Client: This site on an XRE family transcriptional regulator from Lachnospiraceae mixes exposed tryptophans with amides and charges of both signs. How does a nanobody cover the greasy parts while satisfying the polar ones?

The target sequence: MAMPSHLWVNGLWERINDEIWKQNKTKAGIAERCGFERKLLNGDCNISLTNLAKLCKELNVSADYLLFGK

The starting nanobody: QVKLEESGGGLVQAGGSLRLSCAASGSTSRIYEMGWFRQAPGKEREFVADINLNEGNTYYADSVKGRFTIYRDNYKNTVYLQMNSLKPEDTAVYYCNANLRFSAKDYWGQGTQVTVSS

Here is the predicted structure of the unmutated complex.
Amino acid sequence: MAMPSHLWVNGLWERINDEIWKQNKTKAGIAERCGFERKLLNGDCNISLTNLAKLCKELNVSADYLLFGK
Amino acid sequence: QVKLEESGGGLVQAGGSLRLSCAASGSTSRIYEMGWFRQAPGKEREFVADINLNEGNTYYADSVKGRFTIYRDNYKNTVYLQMNSLKPEDTAVYYCNANLRFSAKDYWGQGTQVTVSS
């Protein structure tokens, strides 16, 4: 049985983690500045719209990029 | 595959110091961040410190700031946690964690026990 791919945003966490690397940040620092728990950045589920918006602002990237790689 | 091996734990009196080491092996070139977490019995695992391996930026939990220092060796395969002015509240199993570029997956070590007696 194939895993339903529509339940995941393909590449989301890979793009988030690459931006953290490029910007010389850490997951704990990002969580503190965004006001959410660090465990939300574990990459084991999709994130809420509110937390996505906080990440876009913190990392200075668009939602189109994080969601779709544009 | 990345494997993480912690060392340096032990028993120490309050006010003392310990240095933890975490050696990464395997496919380590993509590791972008390493860090330390700790878990006391009956409590949730909590963040202690991490370091970005690109330029060495660090972040510390408030409870350890000024007492603990995370740093890396020249090859970025080993990180250390220097723990000074230890308190009984620092007693926990300390776990090393590593995060990789272009991956959602992270890696954890087996943990090393730190016990601070009063």

Consultant: Every structure and outcome here is computed, and none reflects a measured affinity. Initially, CDR1 lies against the target's Trp21 and Lys27, CDR2 follows its Asn24–Thr26 loop, and CDR3 reaches its Asn17 and Asp18.

Client: Take Asn54→Asp/Phe102→Leu. The binder's Asn54 hydrogen-bonds to target Asn24 and the Trp21 backbone, while Phe102 rests against target Asp18.

Consultant: Predicted binding is essentially unchanged, so the starting design remains the incumbent. Asp54 loses those bonds, and Leu102 still meets Asp18. Salt bridges shift elsewhere, possibly compensating.

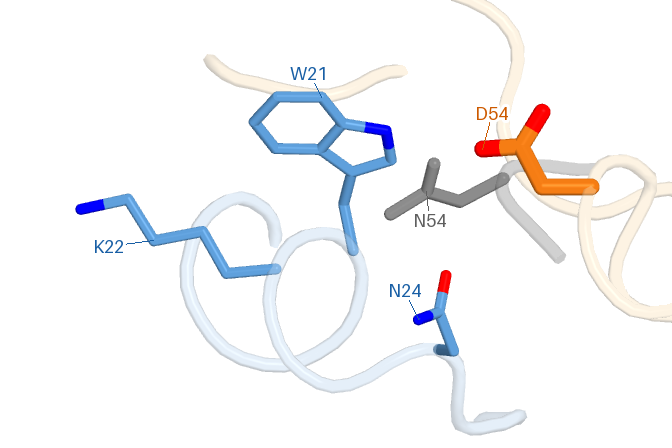
Asn54→Asp beside target Trp21 and Asn24, with the old side chain gray, the new orange and target residues blue. In every panel, a dashed line is a polar contact in that particular model; the text goes by what most predictions agree on, which may be fewer bonds.

Client: What about Glu33→Tyr/Asn54→Tyr? Besides Asn54, this replaces a CDR1 glutamate that bonds to the target's Lys27 backbone and pairs with its Arg38.

Consultant: Predicted affinity falls sharply, and the mutant cannot be placed reliably. Two large rings may crowd these polar contacts, though neither can be blamed alone.

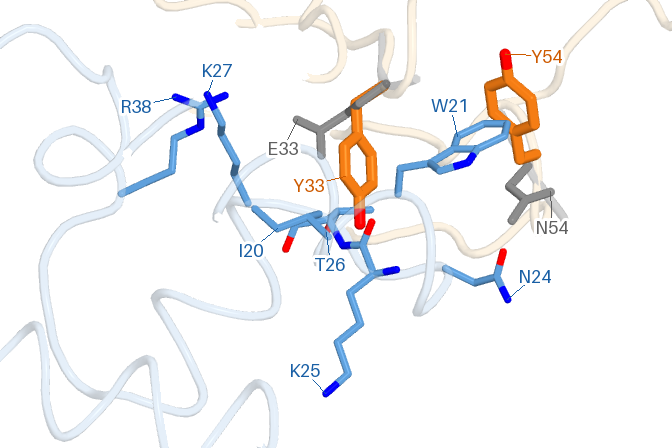
Glu33→Tyr/Asn54→Tyr laid onto the earlier pose, near target Trp21, Asn24, Lys27 and Arg38.

Client: And Asn54→Gly/Ala104→Thr? In CDR3, Ala104 only grazes the target around Trp13 and Asn42.

Consultant: Predicted binding is stronger, making this the incumbent. Gly54 gives up the hydrogen bonds, while Thr104 settles against Trp13. Either the added contact or a more flexible CDR2 turn could be responsible.

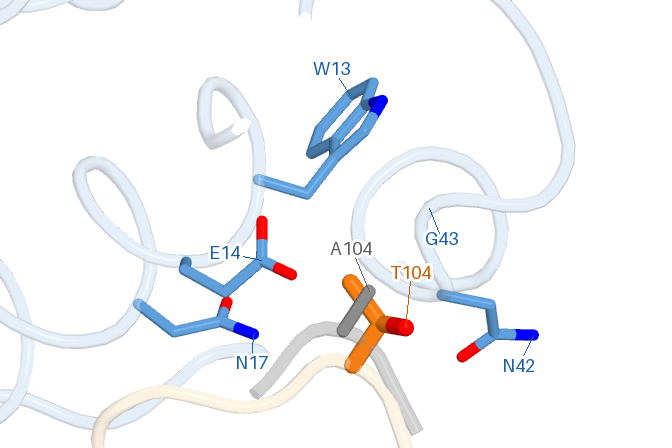
Ala104→Thr among target Trp13, Glu14, Asn17 and Asn42.

Client: How does Gly54→Thr/Glu55→Arg fare? Gly54 skims target Asn24, and Glu55 hydrogen-bonds to it.

Consultant: It is expected to be a much weaker binder, with no dependable docking. A branched residue may strain the turn, or arginine may be unwelcome near the target's lysines.

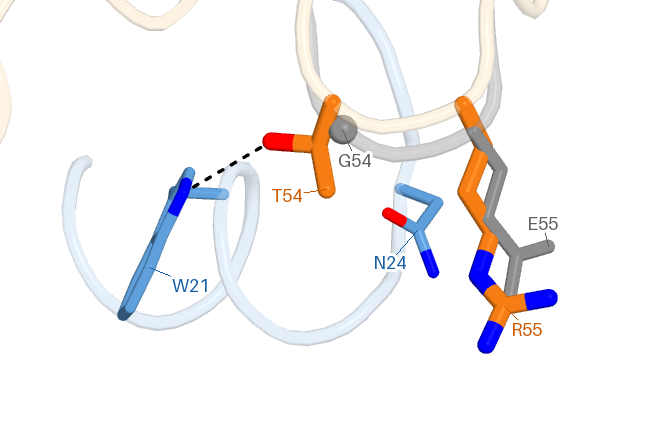
Gly54→Thr/Glu55→Arg beside target Trp21 and Asn24.

Client: Consider Glu33→Gln/Glu55→Gly, replacing the acids that contact target Arg38 and Asn24, respectively.

Consultant: Predicted affinity rises, and both substitutions carry forward. Gln33 loses the salt bridge but keeps its bond to the target's Lys27 backbone. The backbones of binder Gly55 and Gly56 now bond to Asn24, suggesting that a flexible turn fits this loop more closely.

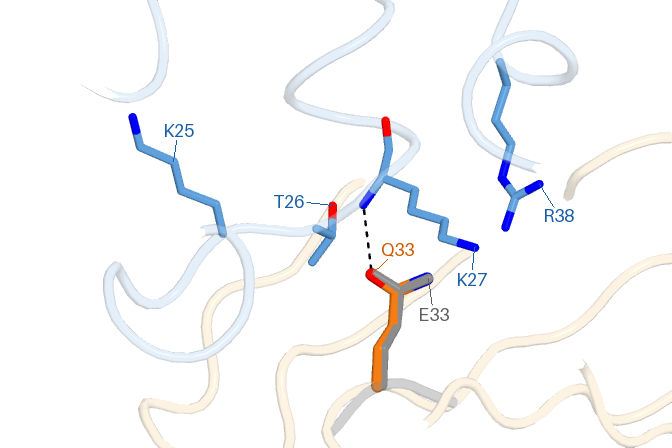
Glu33→Gln near target Thr26, Lys27 and Arg38.

Client: What happens with Tyr32→Asp/Asp50→His? Tyr32 bonds to target Asn17 and covers Ile20 and Trp21. Asp50 bonds to target Thr26 and the Ala28 backbone.

Consultant: Predicted binding is far weaker, and no trustworthy arrangement emerges. Plausibly, aspartate cannot cover the hydrophobic patch, or histidine cannot replace a compact hydrogen-bond acceptor at the start of a target helix.

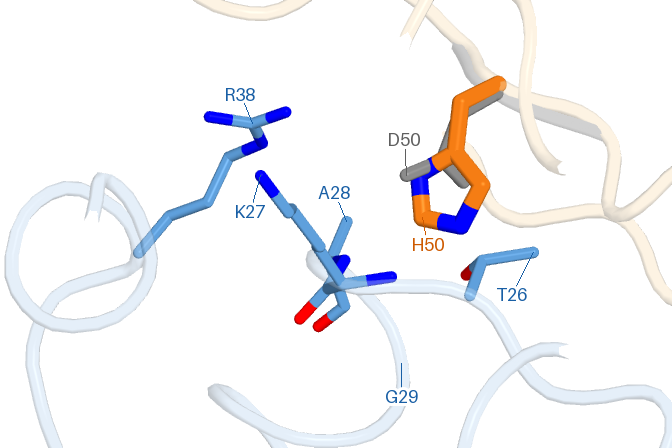
Asp50→His laid onto the earlier pose, near target Thr26, Lys27 and Ala28.

Client: And Gly54→Met/Arg101→Phe? Gly54 now brushes target Trp21, while Arg101 lies against that ring and pairs with target Asp18.

Consultant: Predicted affinity falls steeply. Without a reliable complex, contacts cannot explain why, although methionine may suit the turn poorly.

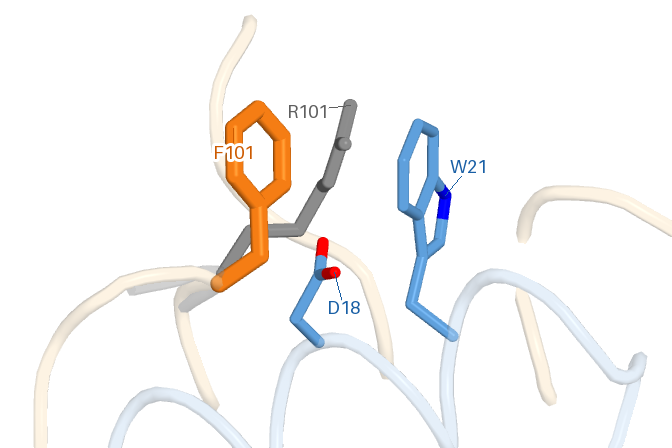
Arg101→Phe beside target Asp18 and Trp21.

Client: What of Asn52→Tyr/Thr104→Asn? Asn52 bonds to the target backbone at Ile20, Trp21 and Lys25, and Thr104 touches target Trp13.

Consultant: This mutant is expected to be a far weaker binder. Of those bonds, Tyr52 keeps only the one to Trp21, and binder Gly55 and Gly56 release target Asn24. Asn104 shifts to target Glu14. The bulky ring probably disrupts CDR2's fit, though its effect is not isolated.

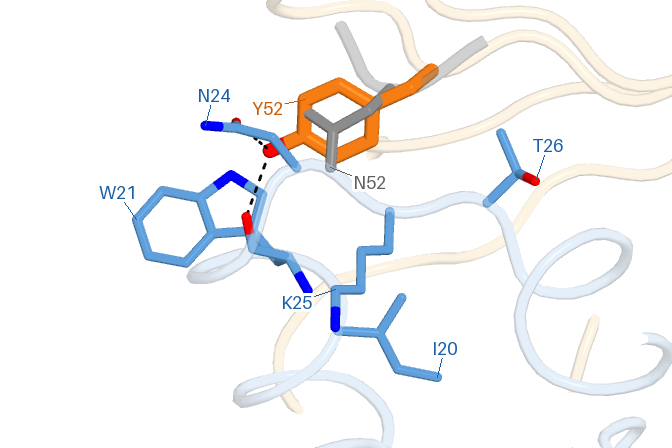
Asn52→Tyr among target Ile20, Trp21, Asn24 and Lys25.

Client: Take Ser103→Arg/Asp106→Glu in CDR3. Ser103's backbone bonds to target Asn17, and Asp106 pairs with target Lys27.

Consultant: Predicted binding is stronger, and this becomes the incumbent. Arg103 hardly engages, but Glu106 reaches target Lys27, Arg38 and Asn42, and binder Thr104 gains a bond to the Asn42 backbone. Glutamate's extra methylene seems the likelier cause, letting one carboxylate span both positive charges.

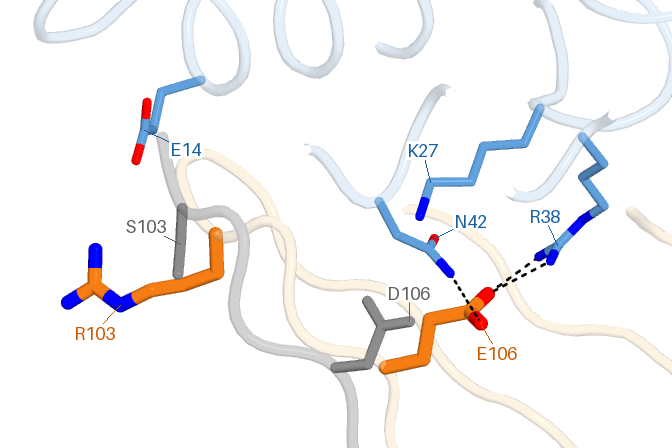
Ser103→Arg/Asp106→Glu with target Glu14, Lys27, Arg38 and Asn42.

Client: How about Gly56→Asn/Asn57→His? Both original CDR2 residues hydrogen-bond to target Asn24.

Consultant: Predicted affinity falls a long way. His57 still touches Asn24, but both positions lose their bonds, and binder Asn52 trades its target Trp21 and Lys25 backbone bonds for one to Asn24. The larger side chains probably distort the turn.

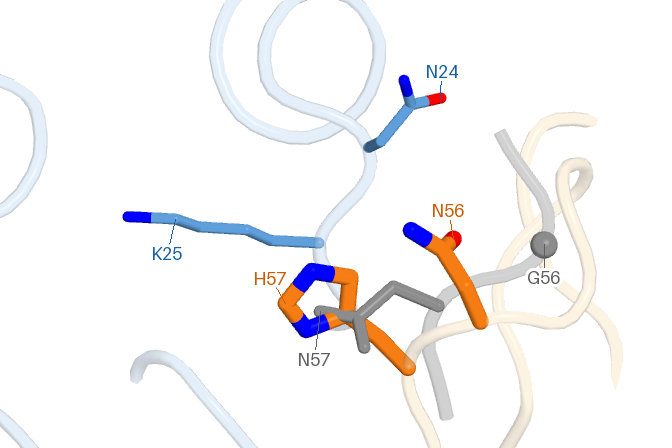
Gly56→Asn/Asn57→His beside target Asn24 and Lys25.

Client: And Tyr32→Phe/Arg101→Ile? Both old residues touch target Trp21, with Tyr32 bonding to target Asn17 and Arg101 pairing with target Asp18.

Consultant: The mutant is expected to be a stronger binder and takes over as incumbent. Phe32 contacts target Asn17, Ile20 and Trp21. Ile101 lies against Asp18 and Trp21, its backbone bonding to Asn17. Nonpolar cover here appears to matter more than the hydroxyl or the salt bridge.

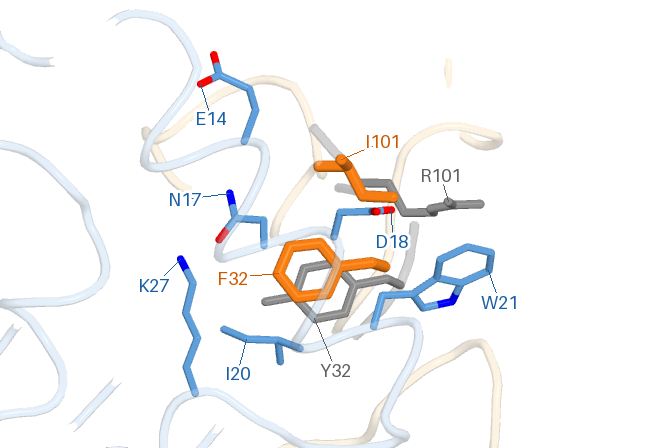
Tyr32→Phe/Arg101→Ile around target Asn17, Asp18, Ile20 and Trp21.

Client: What does Thr104→Ala do alone? Thr104 now touches target Trp13, Asn42 and Gly43.

Consultant: Predicted affinity holds about level, so threonine stays. Ala104 retains only the Gly43 contact, implying that the others contribute little in this background.

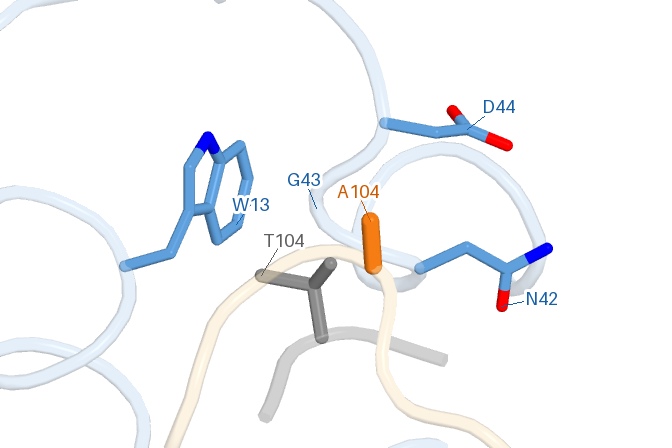
Thr104→Ala near target Trp13, Asn42 and Gly43.

Client: And Phe102→Gly/Thr104→Ala, which also removes a ring resting on target Glu14?

Consultant: Predicted binding is weaker. Gly102's backbone bonds to target Asp18, but binder Ile101 loses its hold on target Asn17 and Asp18. Since Thr104→Ala alone is neutral, glycine is the likely cause, through lost contact or a looser CDR3.

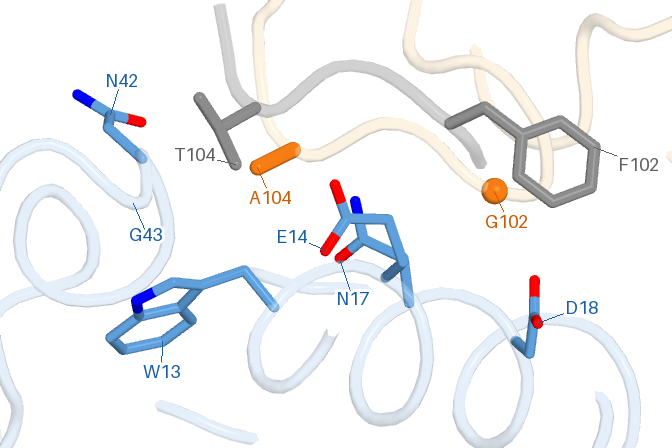
Phe102→Gly/Thr104→Ala near target Trp13, Glu14, Asn17 and Asp18.

Client: Consider Ile101→Pro/Thr104→Asn. Alongside that threonine, it replaces the isoleucine contacting target Asn17, Asp18 and Trp21.

Consultant: Predicted affinity falls. Asn104 bonds to target Asn17 and the Asn42 backbone, but Pro101 scarcely reaches the target. Proline lacks a backbone NH and here leaves Trp21, which may outweigh those gains.

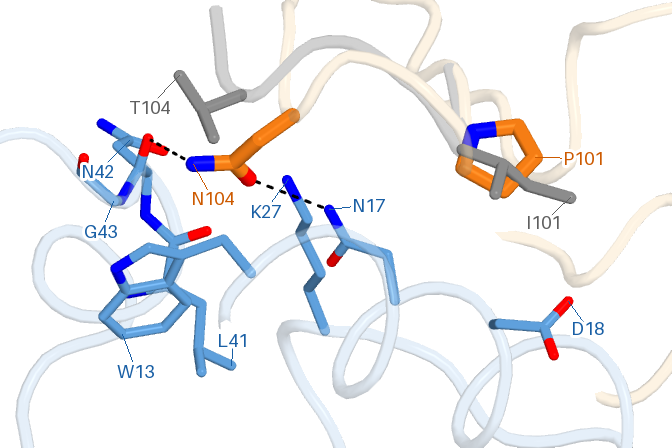
Ile101→Pro/Thr104→Asn near target Trp13, Asn17, Asp18 and Asn42.

Client: What about Phe32→Trp? Phe32 sits against target Asn17, Ile20 and Trp21.

Consultant: Predicted affinity rises, and Trp32 joins the incumbent. It keeps Ile20 and Trp21 and trades Asn17 for target Lys27, which binder Glu106 pairs with again. The broader indole probably fills this patch better, despite hydrogen bonds lost elsewhere.

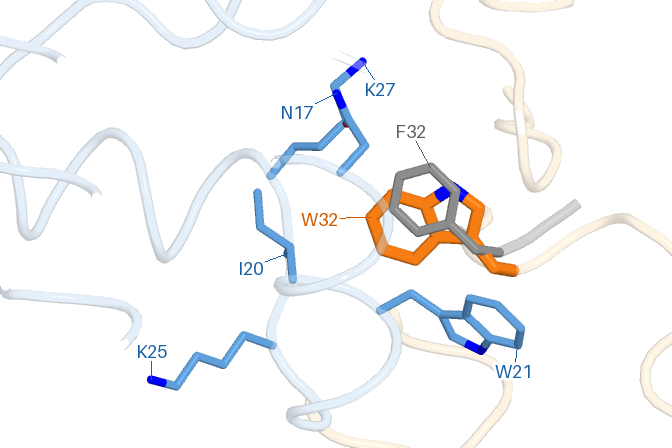
Phe32→Trp among target Asn17, Ile20, Trp21 and Lys27.

Client: And Gln33→Glu/Ile101→Val? Gln33 contacts target Thr26 and Lys27, and Ile101 touches target Trp21.

Consultant: Predicted binding is about the same, so the incumbent stands. Glu33 restores the salt bridge to target Arg38, and Val101 still meets Trp21. That bridge seemingly adds little, unless the substitutions offset each other.

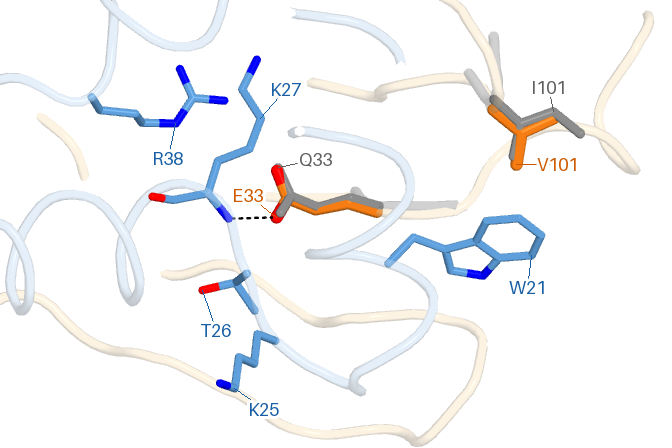
Gln33→Glu/Ile101→Val near target Trp21, Thr26, Lys27 and Arg38.

Client: Which design comes out best overall?

Consultant: The one carrying Tyr32→Trp/Glu33→Gln/Asn54→Gly/Glu55→Gly/Arg101→Ile/Ser103→Arg/Ala104→Thr/Asp106→Glu. Its predicted binding is far stronger than the starting design's, and its interface is modelled with confidence.

Its sequence: QVKLEESGGGLVQAGGSLRLSCAASGSTSRIWQMGWFRQAPGKEREFVADINLGGGNTYYADSVKGRFTIYRDNYKNTVYLQMNSLKPEDTAVYYCNANLIFRTKEYWGQGTQVTVSS

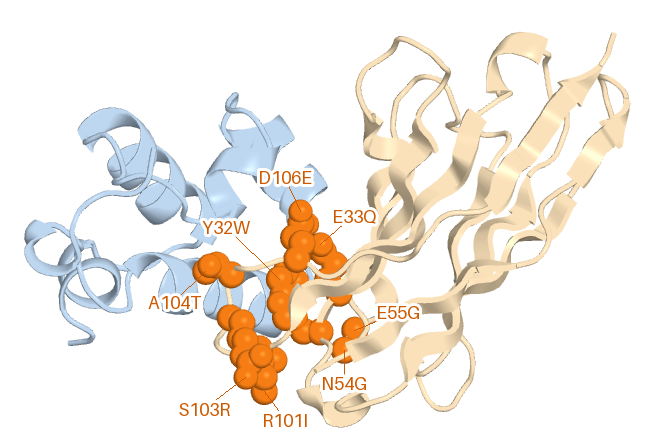
The final complex, with the target pale blue, the binder pale orange and side chains that differ from the start as orange spheres.

Client: So what does this target want from a binder?

Consultant: The predictions favor nonpolar cover around target Ile20 and Trp21: a large aromatic at binder position 32 and an aliphatic residue at 101. They also favor glutamate at 106, reaching target Lys27 and Arg38, while either glutamine or glutamate serves at 33.

Along the target's Asn24–Thr26 loop, they favor compact hydrogen-bonding partners, the binder's Asp50, Asn52 and Asn57, around glycines at 54 to 56. They disfavor bulk in that CDR2 stretch, aspartate at 32, tyrosine at 33, proline at 101 and glycine at 102, though these warnings rest on paired substitutions.